The target is a SpaA-like prealbumin fold domain-containing protein from Streptomyces.

Target sequence: MPLGDVTVVKEDSATASPLGGAVFQLWEETNGIPGLQPTGSDPDTAIGDTCTTAADGTCTRTLPTGTYYWQETQAPPGYDLPLNPVFGPLVLTQENITEGATVTADNTPTPGRLRT

Starting minibinder: QTVTIAVEELAEAFAEAGYTDEEQEEILRRLFGDSDETESLIMALALSTEDYLENGPTGQTQRYKVKLKQ

Computed backbone of the complex, before any changes:
């Protein structure tokens, strides 16, 4: 079974600087309903342990073909989780497996904090 | 040539312009082709539009890179 990379890149929305320390859970779309359904009678499937973004802001998993979501479960220090913390879909197919799939997730700094 | 699409911004613009889901898909396929990245963008846009219409601004800020169709 060929495998490809599924990557989320975490960045500061104002500066485009990479953000380490964000925590993501990977999910696979398995119920055929667009978007992530983490609960209910036929939920999507959590894949593996959470990933904490490295200093370059990335989390990557090597996976078979399928449709995947990254769910941010913890924002980096100094940032808030977005109201919708689910990023994707990321679709791996036979056509793009070598290149992989990537989405960039931005955070806005916590209101009322100084950025100096 | 590769462009970066901010999904939430595009969804708001399409909703304000009054495009249907079918029109949005046709526009994106004409601009970017039938690549897997384009399909991902179309799916992300549909989800973001639905969320915006139900809940207003969600704070989701994600970007996809897609290549322009030659």
């Amino acid at each position: 079974m060929p495998l490809g990379d599924v990557t989320v890149v975490k960045e500061d929305s104002a500066t485009a600087s990479p953000l380490g320390g964000a925590v993501f859970q990977l999910w696979e779309e398995t119920n055929g309903i667009p978007g992530l359904q983490p609960t209910g009678s036929d939920p999507d499937t959590a894949i593996g342990d959470t990933c904490t973004t490295a200093a370059d802001g990335t989390c990557t998993r090597t996976l078979p073909t399928g449709t995947y979501y990254w769910q941010e479960t913890q924002a980096p220090p100094g940032y808030d989780l977005p109201l919708n913390p689910v990023f994707g879909p990321l679709v791996l197919t036979q056509e793009n497996i070598t290149e992989g799939a990537t989405v960039t997730a931005d955070n806005t700094p916590t209101p009322g904090r100084l950025r100096t | 040539q590769t462009v970066t699409i901010a999904v939430e911004e595009l969804a708001e613009a399409f909703a304000e312009a009054g495009y249907t889901d079918e029109e949005q898909e046709e526009i994106l396929r004409r601009l970017f082709g039938d690549s897997d990245e384009t399909e991902s963008l179309i799916m992300a846009l549909a989800l973001s539009t639905e969320d915006y219409l139900e809940n207003g601004p969600t704070g989701q800020t994600q970007r996809y890179k897609v290549k322009l169709k030659q």

All structures and outcomes here are computed predictions, plausible but untested by experiment.

Round 1 tries D51S, and predicted binding is unchanged. Asp51, on the binder's third helix, hydrogen bonds to target Asn84, while the shorter serine only grazes it. That bond seems to contribute little, and Asp51 stays.

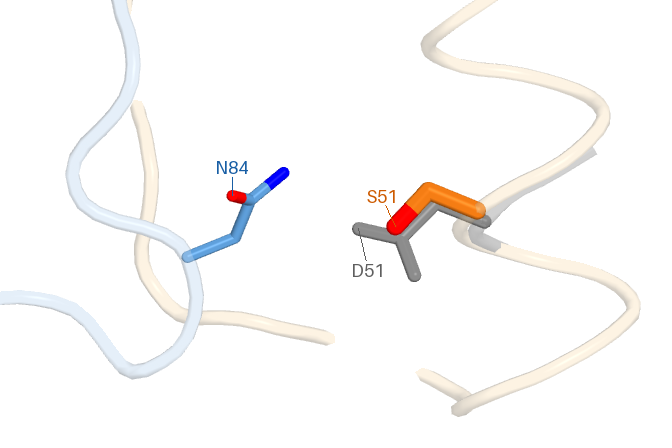
D51S beside target Asn84, with the old side chain gray, the new one orange and target residues blue. Here and below, any dashes link polar atoms that lie close in one sampled model; only those that persist from model to model count as bonds in the text.

Round 2, L47R/Q62N/R63P/Y64K, comes out far behind in the prediction and is dropped. Binder Leu47 normally rests against target Pro34 and Gly35. The other swaps sit in the binder's second strand, where Gln62 and Tyr64 cover target Val103 and Arg63 pairs its backbone with target Thr104. The variant has no reliable docked structure. Proline lacks a backbone NH and could disrupt the strand pairing, but no swap can be blamed individually.

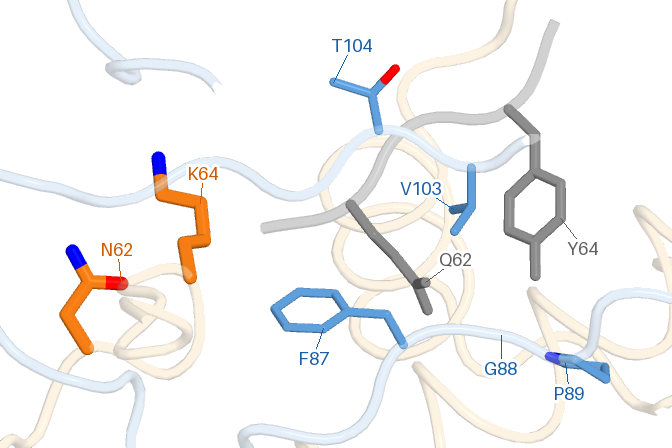
Y64K and Q62N overlaid on the earlier pose, near target Phe87, Gly88, Pro89 and Val103.

In round 3, D51Q leaves predicted binding where it was. Glutamine keeps the hydrogen bond to target Asn84 without the charge. With serine also tolerated, this position looks permissive toward polar residues. The starting design stands.

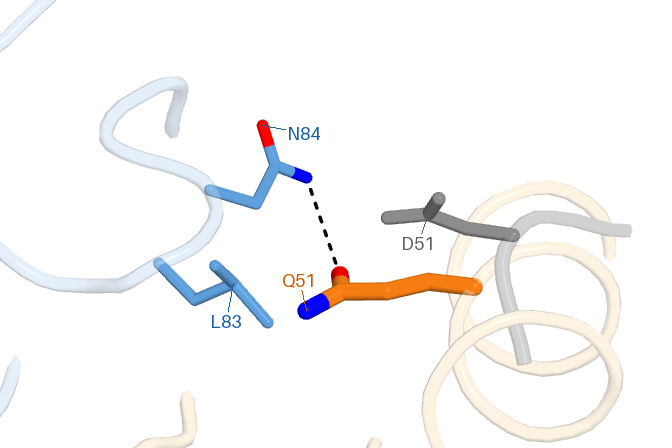
D51Q with target Leu83 and Asn84.

Round 4 makes R63K, with no change in expected affinity. Binder Arg63 forms salt bridges with target Glu11 and Asp106. Lysine keeps the Asp106 bridge and the backbone pairing with target Thr104, which suggests that reaching Glu11 is optional. Arginine is retained.

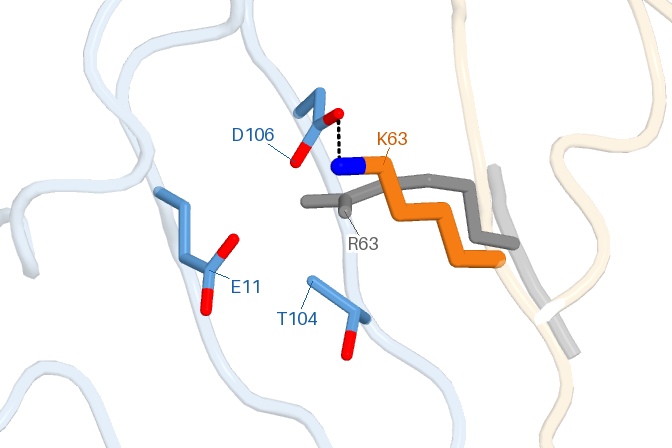
R63K with target Glu11, Thr104 and Asp106.

Round 5 tries D36P, and predicted binding is improved. In the binder's third helix, Asp36 hydrogen bonds to target Thr93 but sits near the negatively charged Glu95. Proline instead nestles against target Thr93, Glu95 and Asn96. Binder Glu37 gains a hydrogen bond to target Asn96, and binder Ser40 one to the target's Val91 backbone, although binder Thr58 loses its backbone bond to target Leu83. Less repulsion and a better-seated helix may both contribute. This becomes the best design so far.

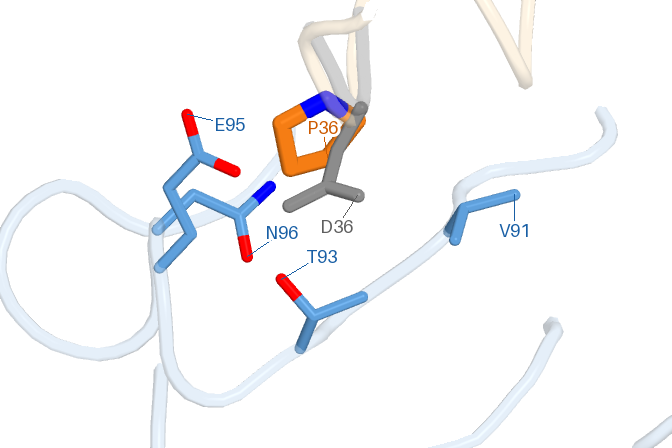
D36P with target Val91, Thr93, Glu95 and Asn96.

With P36N in round 6, predicted binding is reduced. Asparagine hydrogen bonds to target Thr93 and the Asn96 backbone, but binder Glu37 loses its bond to Asn96, and binder Gln60 its bond to the target's Asn84 backbone. Since asparagine is also neutral, proline probably offers something beyond charge removal, perhaps its shape. Pro36 stays.

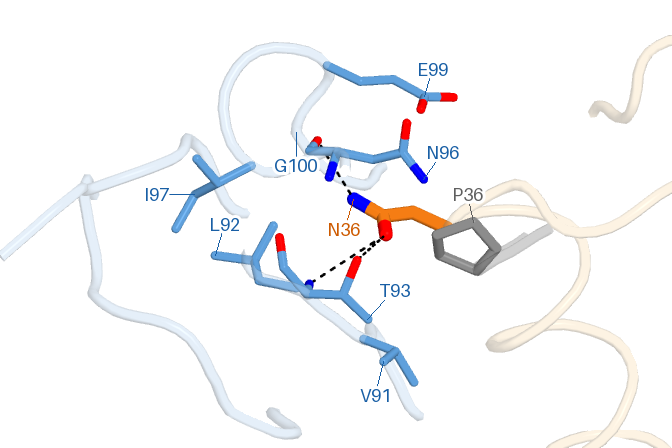
P36N with target Thr93, Asn96 and their neighbors.

Round 7, E50R/Q60N/T61S/Y64M, comes out ahead in the prediction. In the binder's loop, Asn60 bonds to the backbone of target Val86 as well as Asn84, and still lies against Phe87. Binder Ser61 preserves the backbone pairing with target Asp106. Binder Met64 gives up tyrosine's hydrogen bonds but stays against target Gly88 and Val103, while position 50 makes no lasting contact either way. Binder Thr58 also regains its bond to target Leu83. A better-fitting loop is a reasonable explanation, though the credit belongs to the group, and all four swaps carry forward.

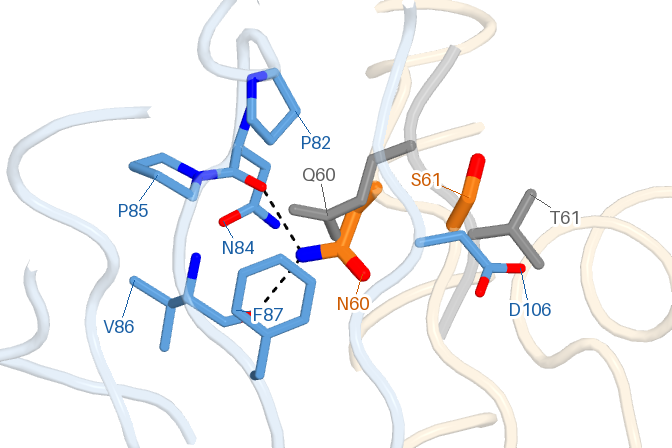
Q60N and T61S with target Asn84, Val86, Phe87 and Asp106.

Round 8's T58E/Q62Y is expected to reduce affinity sharply. Binder Glu58 loses threonine's backbone bond to target Leu83 and its contact with Asn84, and binder Asp51 lets go of Asn84 too. Binder Tyr62 keeps glutamine's contacts with target Phe87, Gly88 and Val103. The visible damage lies mostly around the loop, but tyrosine's bulk could also matter. Neither swap is kept.

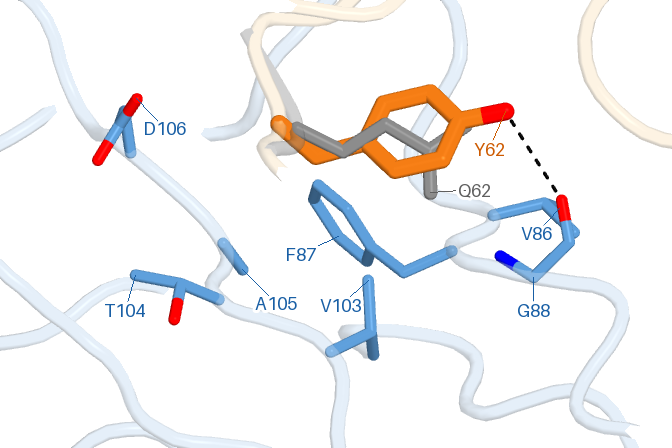
Q62Y with target Phe87, Gly88, Val103 and nearby residues.

Round 9 makes E37D, and predicted binding is greatly reduced. Binder Glu37 reaches target Asn96 despite the nearby negative charge of Glu99, whereas the aspartate variant cannot be placed with confidence. Both side chains are acidic, so the cause may be aspartate's shorter reach or its poorer fit in a helix. Glu37 remains.

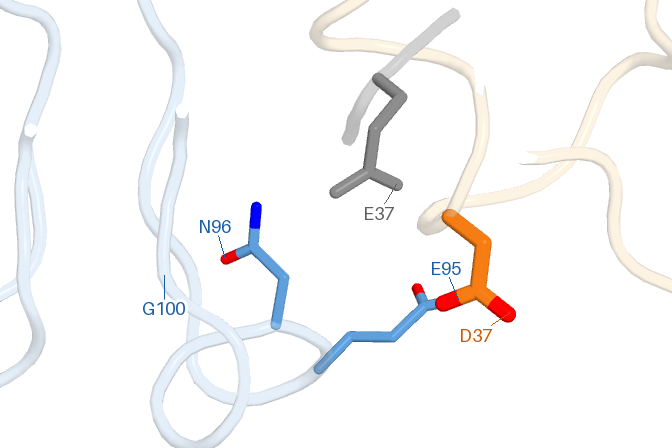
E37D overlaid on the earlier pose, near target Glu95, Asn96 and Gly100.

In round 10, E39Y/S40N falls far behind in the prediction and is discarded. Binder Tyr39 leans on target Val91, which glutamate only brushed. Binder Asn40 keeps serine's bond to the Val91 backbone and adds contact with target Leu90. Meanwhile, binder Glu37 loses its bond to target Asn96. The larger side chains may shift the helix, but the contacts do not readily explain so large a drop.

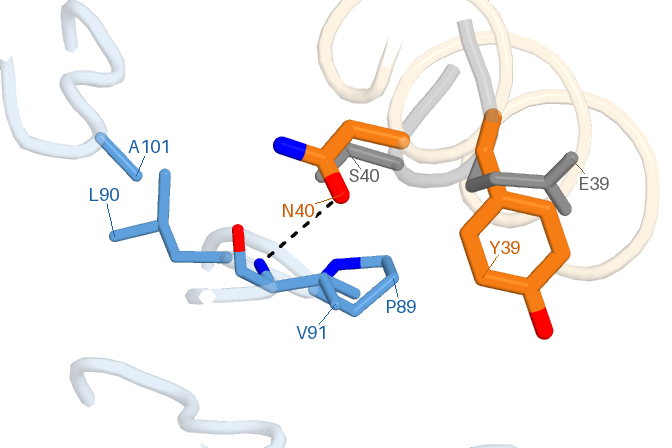
S40N and E39Y with target Pro89, Leu90 and Val91.

Round 11, E39D, is level in the prediction. Either acid only skims target Val91, which may be why shortening is harmless here, unlike at binder position 37. The best design so far keeps Glu39.

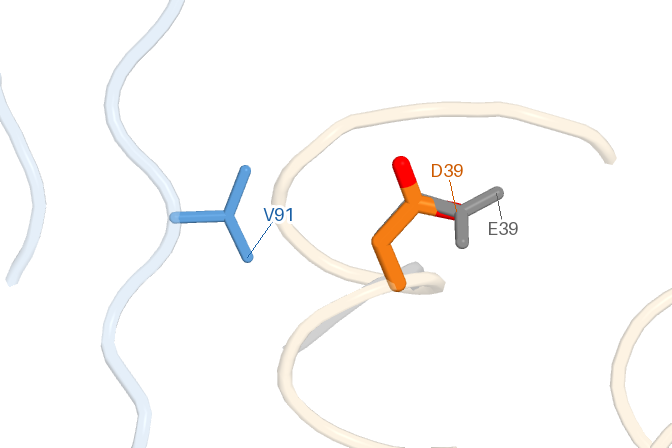
E39D beside target Val91.

Round 12 tries L45V/L47N, which is expected to enhance affinity. Both swaps lie in the binder's third helix. Asn47 trades leucine's nonpolar contact with target Pro34 and Gly35 for a hydrogen bond to the Gly35 backbone, a natural partner for an amide. Position 45 has no consistent target contact before or after. Elsewhere, binder Glu39 settles against target Val91, and binder Ser61 adds a hydrogen bond to target Asp106. The new bonds may explain the gain, though Val45 could help indirectly. Both swaps join the best design so far.

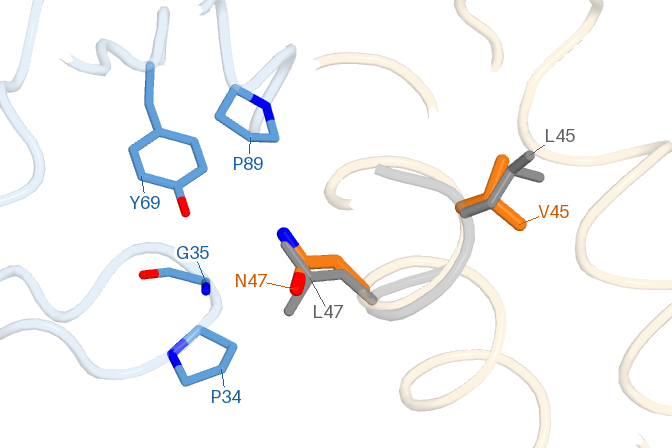
L47N and L45V with target Pro34, Gly35, Tyr69 and Pro89.

With S40L/S61Y in round 13, predicted binding drops steeply. These binder serines hydrogen bond to the target's Val91 backbone and to Asp106, respectively. Leucine has no hydroxyl, and tyrosine holds its own much farther out. No dependable binding arrangement emerges, so crowding and lost bonds are only likely causes. Both serines stay.

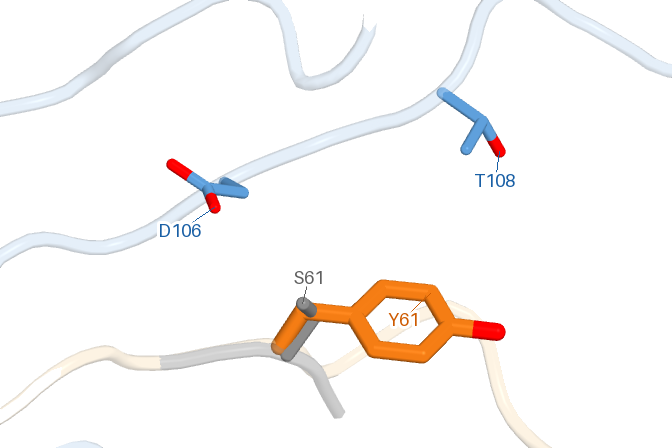
S61Y with target Asp106 and Thr108.

Round 14, P36N/E37D/E39L/S40D, lands far behind in the prediction and is set aside. It rewrites the helix segment facing target Val91 through Asn96, and the resulting placement is uncertain. P36N and E37D were each unfavorable alone, so this says little about the other two swaps.

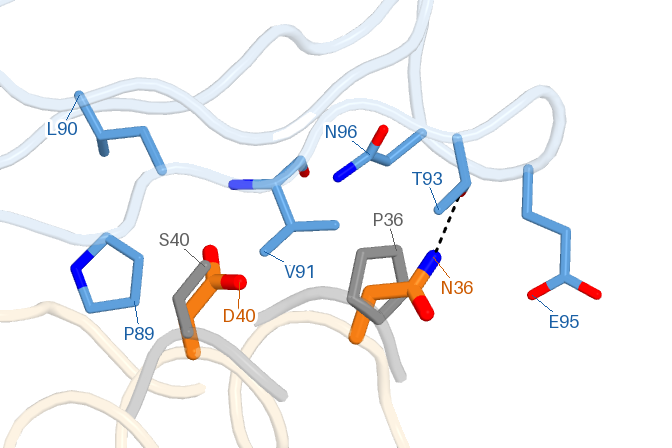
P36N and S40D with target Val91, Thr93, Glu95 and Asn96.

Round 15 combines E37D/M43L/D51L/G59Y, and predicted binding is reduced. Binder Asp37 loses the bond to target Asn96 while remaining near Glu99. Binder Leu43 touches target Pro89 as methionine did, and Leu51 rests on target Asn84 without a hydrogen bond. Binder Tyr59 exchanges glycine's backbone bond to target Thr108 for contact with Pro111. Lost hydrogen bonds plausibly account for the decline, though not for its being milder than with E37D alone. None is kept.

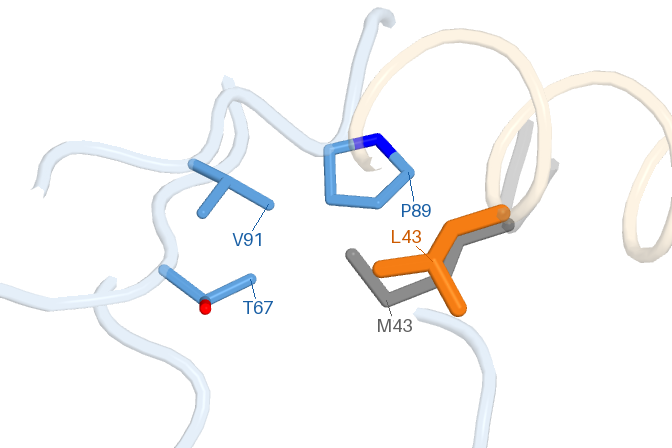
M43L with target Thr67, Pro89 and Val91.

In round 16, N60F/Q62L is expected to reduce affinity greatly. Both original binder residues lie against target Phe87, so hydrophobic replacements might look suitable. However, their amides also bond to the target backbone, Asn60 at Asn84 and Val86, and Gln62 at Gly88. Neither new side chain can do that, which may be why no convincing complex is predicted. The amides stay.

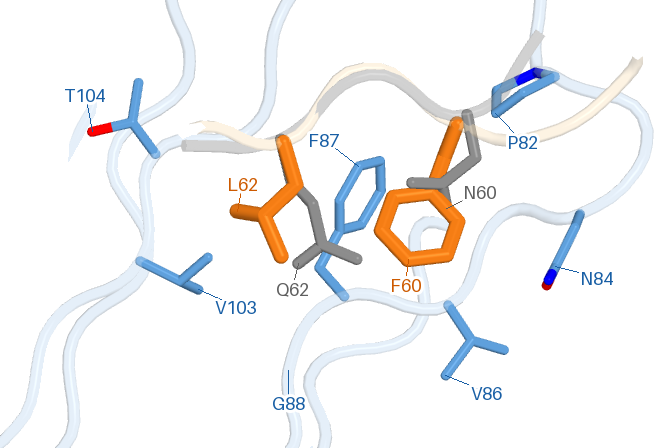
N60F and Q62L overlaid on the earlier pose, near target Asn84, Val86, Phe87 and Gly88.

Round 17, S40R/N60M/Q62Y/M64Y, trails far behind in the prediction and is dropped. Its docking is too uncertain to read new contacts. Binder Tyr64 was accommodated earlier, so suspicion falls more on positions 40, 60 and 62, where larger residues replace side chains bonded to the target backbone.

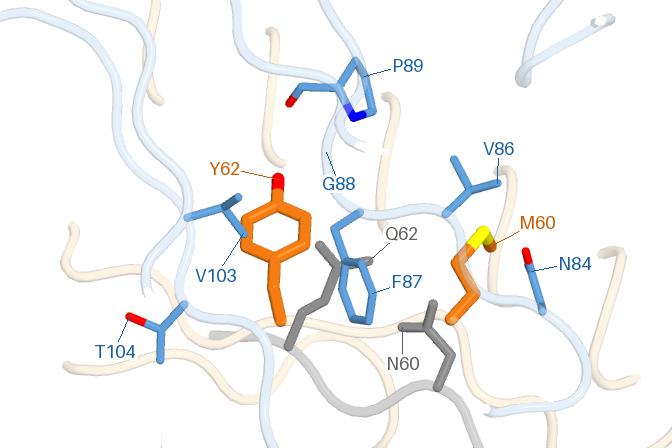
N60M and Q62Y overlaid on the earlier pose, near target Asn84, Phe87, Gly88 and Val103.

Round 18 makes P36S/T58H, and predicted binding is unchanged. Binder Ser36 hydrogen bonds to target Thr93 and Glu95, which proline simply rested against, while binder His58 loses threonine's hold on target Leu83 and Asn84. A gain may offset a loss, or both effects may be small. The pair is not adopted.

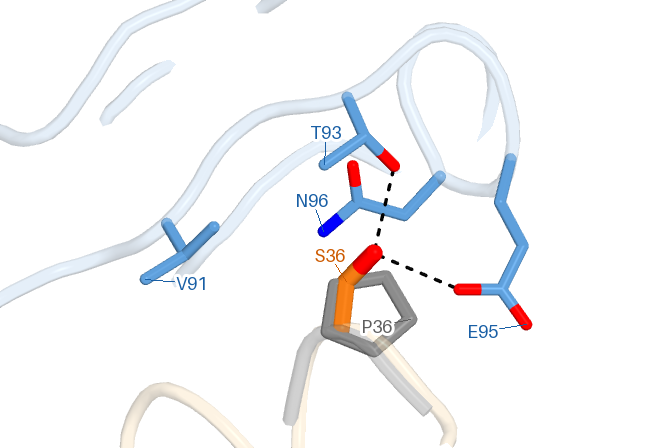
P36S with target Val91, Thr93, Glu95 and Asn96.

The best design overall comes from round 12. It carries D36P/L45V/L47N/E50R/Q60N/T61S/Y64M, has a confidently modelled interface, and is far ahead of the start in predicted binding.

Final sequence: QTVTIAVEELAEAFAEAGYTDEEQEEILRRLFGDSPETESLIMAVANSTRDYLENGPTGNSQRMKVKLKQ

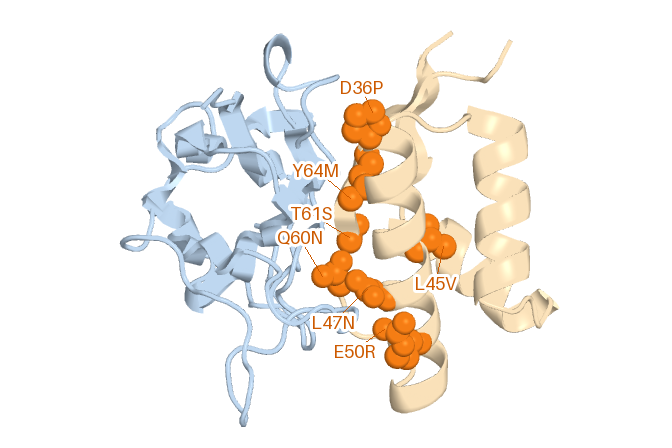
The final complex, with the target pale blue, the binder pale orange and side chains that differ from the start as orange spheres.

The predictions favor a binder that hydrogen bonds to this target's exposed backbone. In the loop and second strand, that means amides at 60 and 62 beside target Phe87, and backbone pairing from 58, 61 and 63 to target Leu83, Asp106 and Thr104. A small hydroxyl residue suits 61, arginine or lysine suits 63, and methionine or tyrosine at 64 covers target Val103.

On the third helix, the favored pattern is proline at 36 (or possibly serine), full-length glutamate at 37 to reach target Asn96, and serine at 40 for the target's Val91 backbone. Binder Met43 covers target Pro89, and Asn47 bonds to target Gly35. Positions 39 and 51 tolerate modest polar changes.

The predictions argue against aspartate or asparagine at 36 and aspartate at 37. Combined swaps also caution against proline in the pairing strand and bulky or purely hydrophobic residues at 40 and 60 through 62.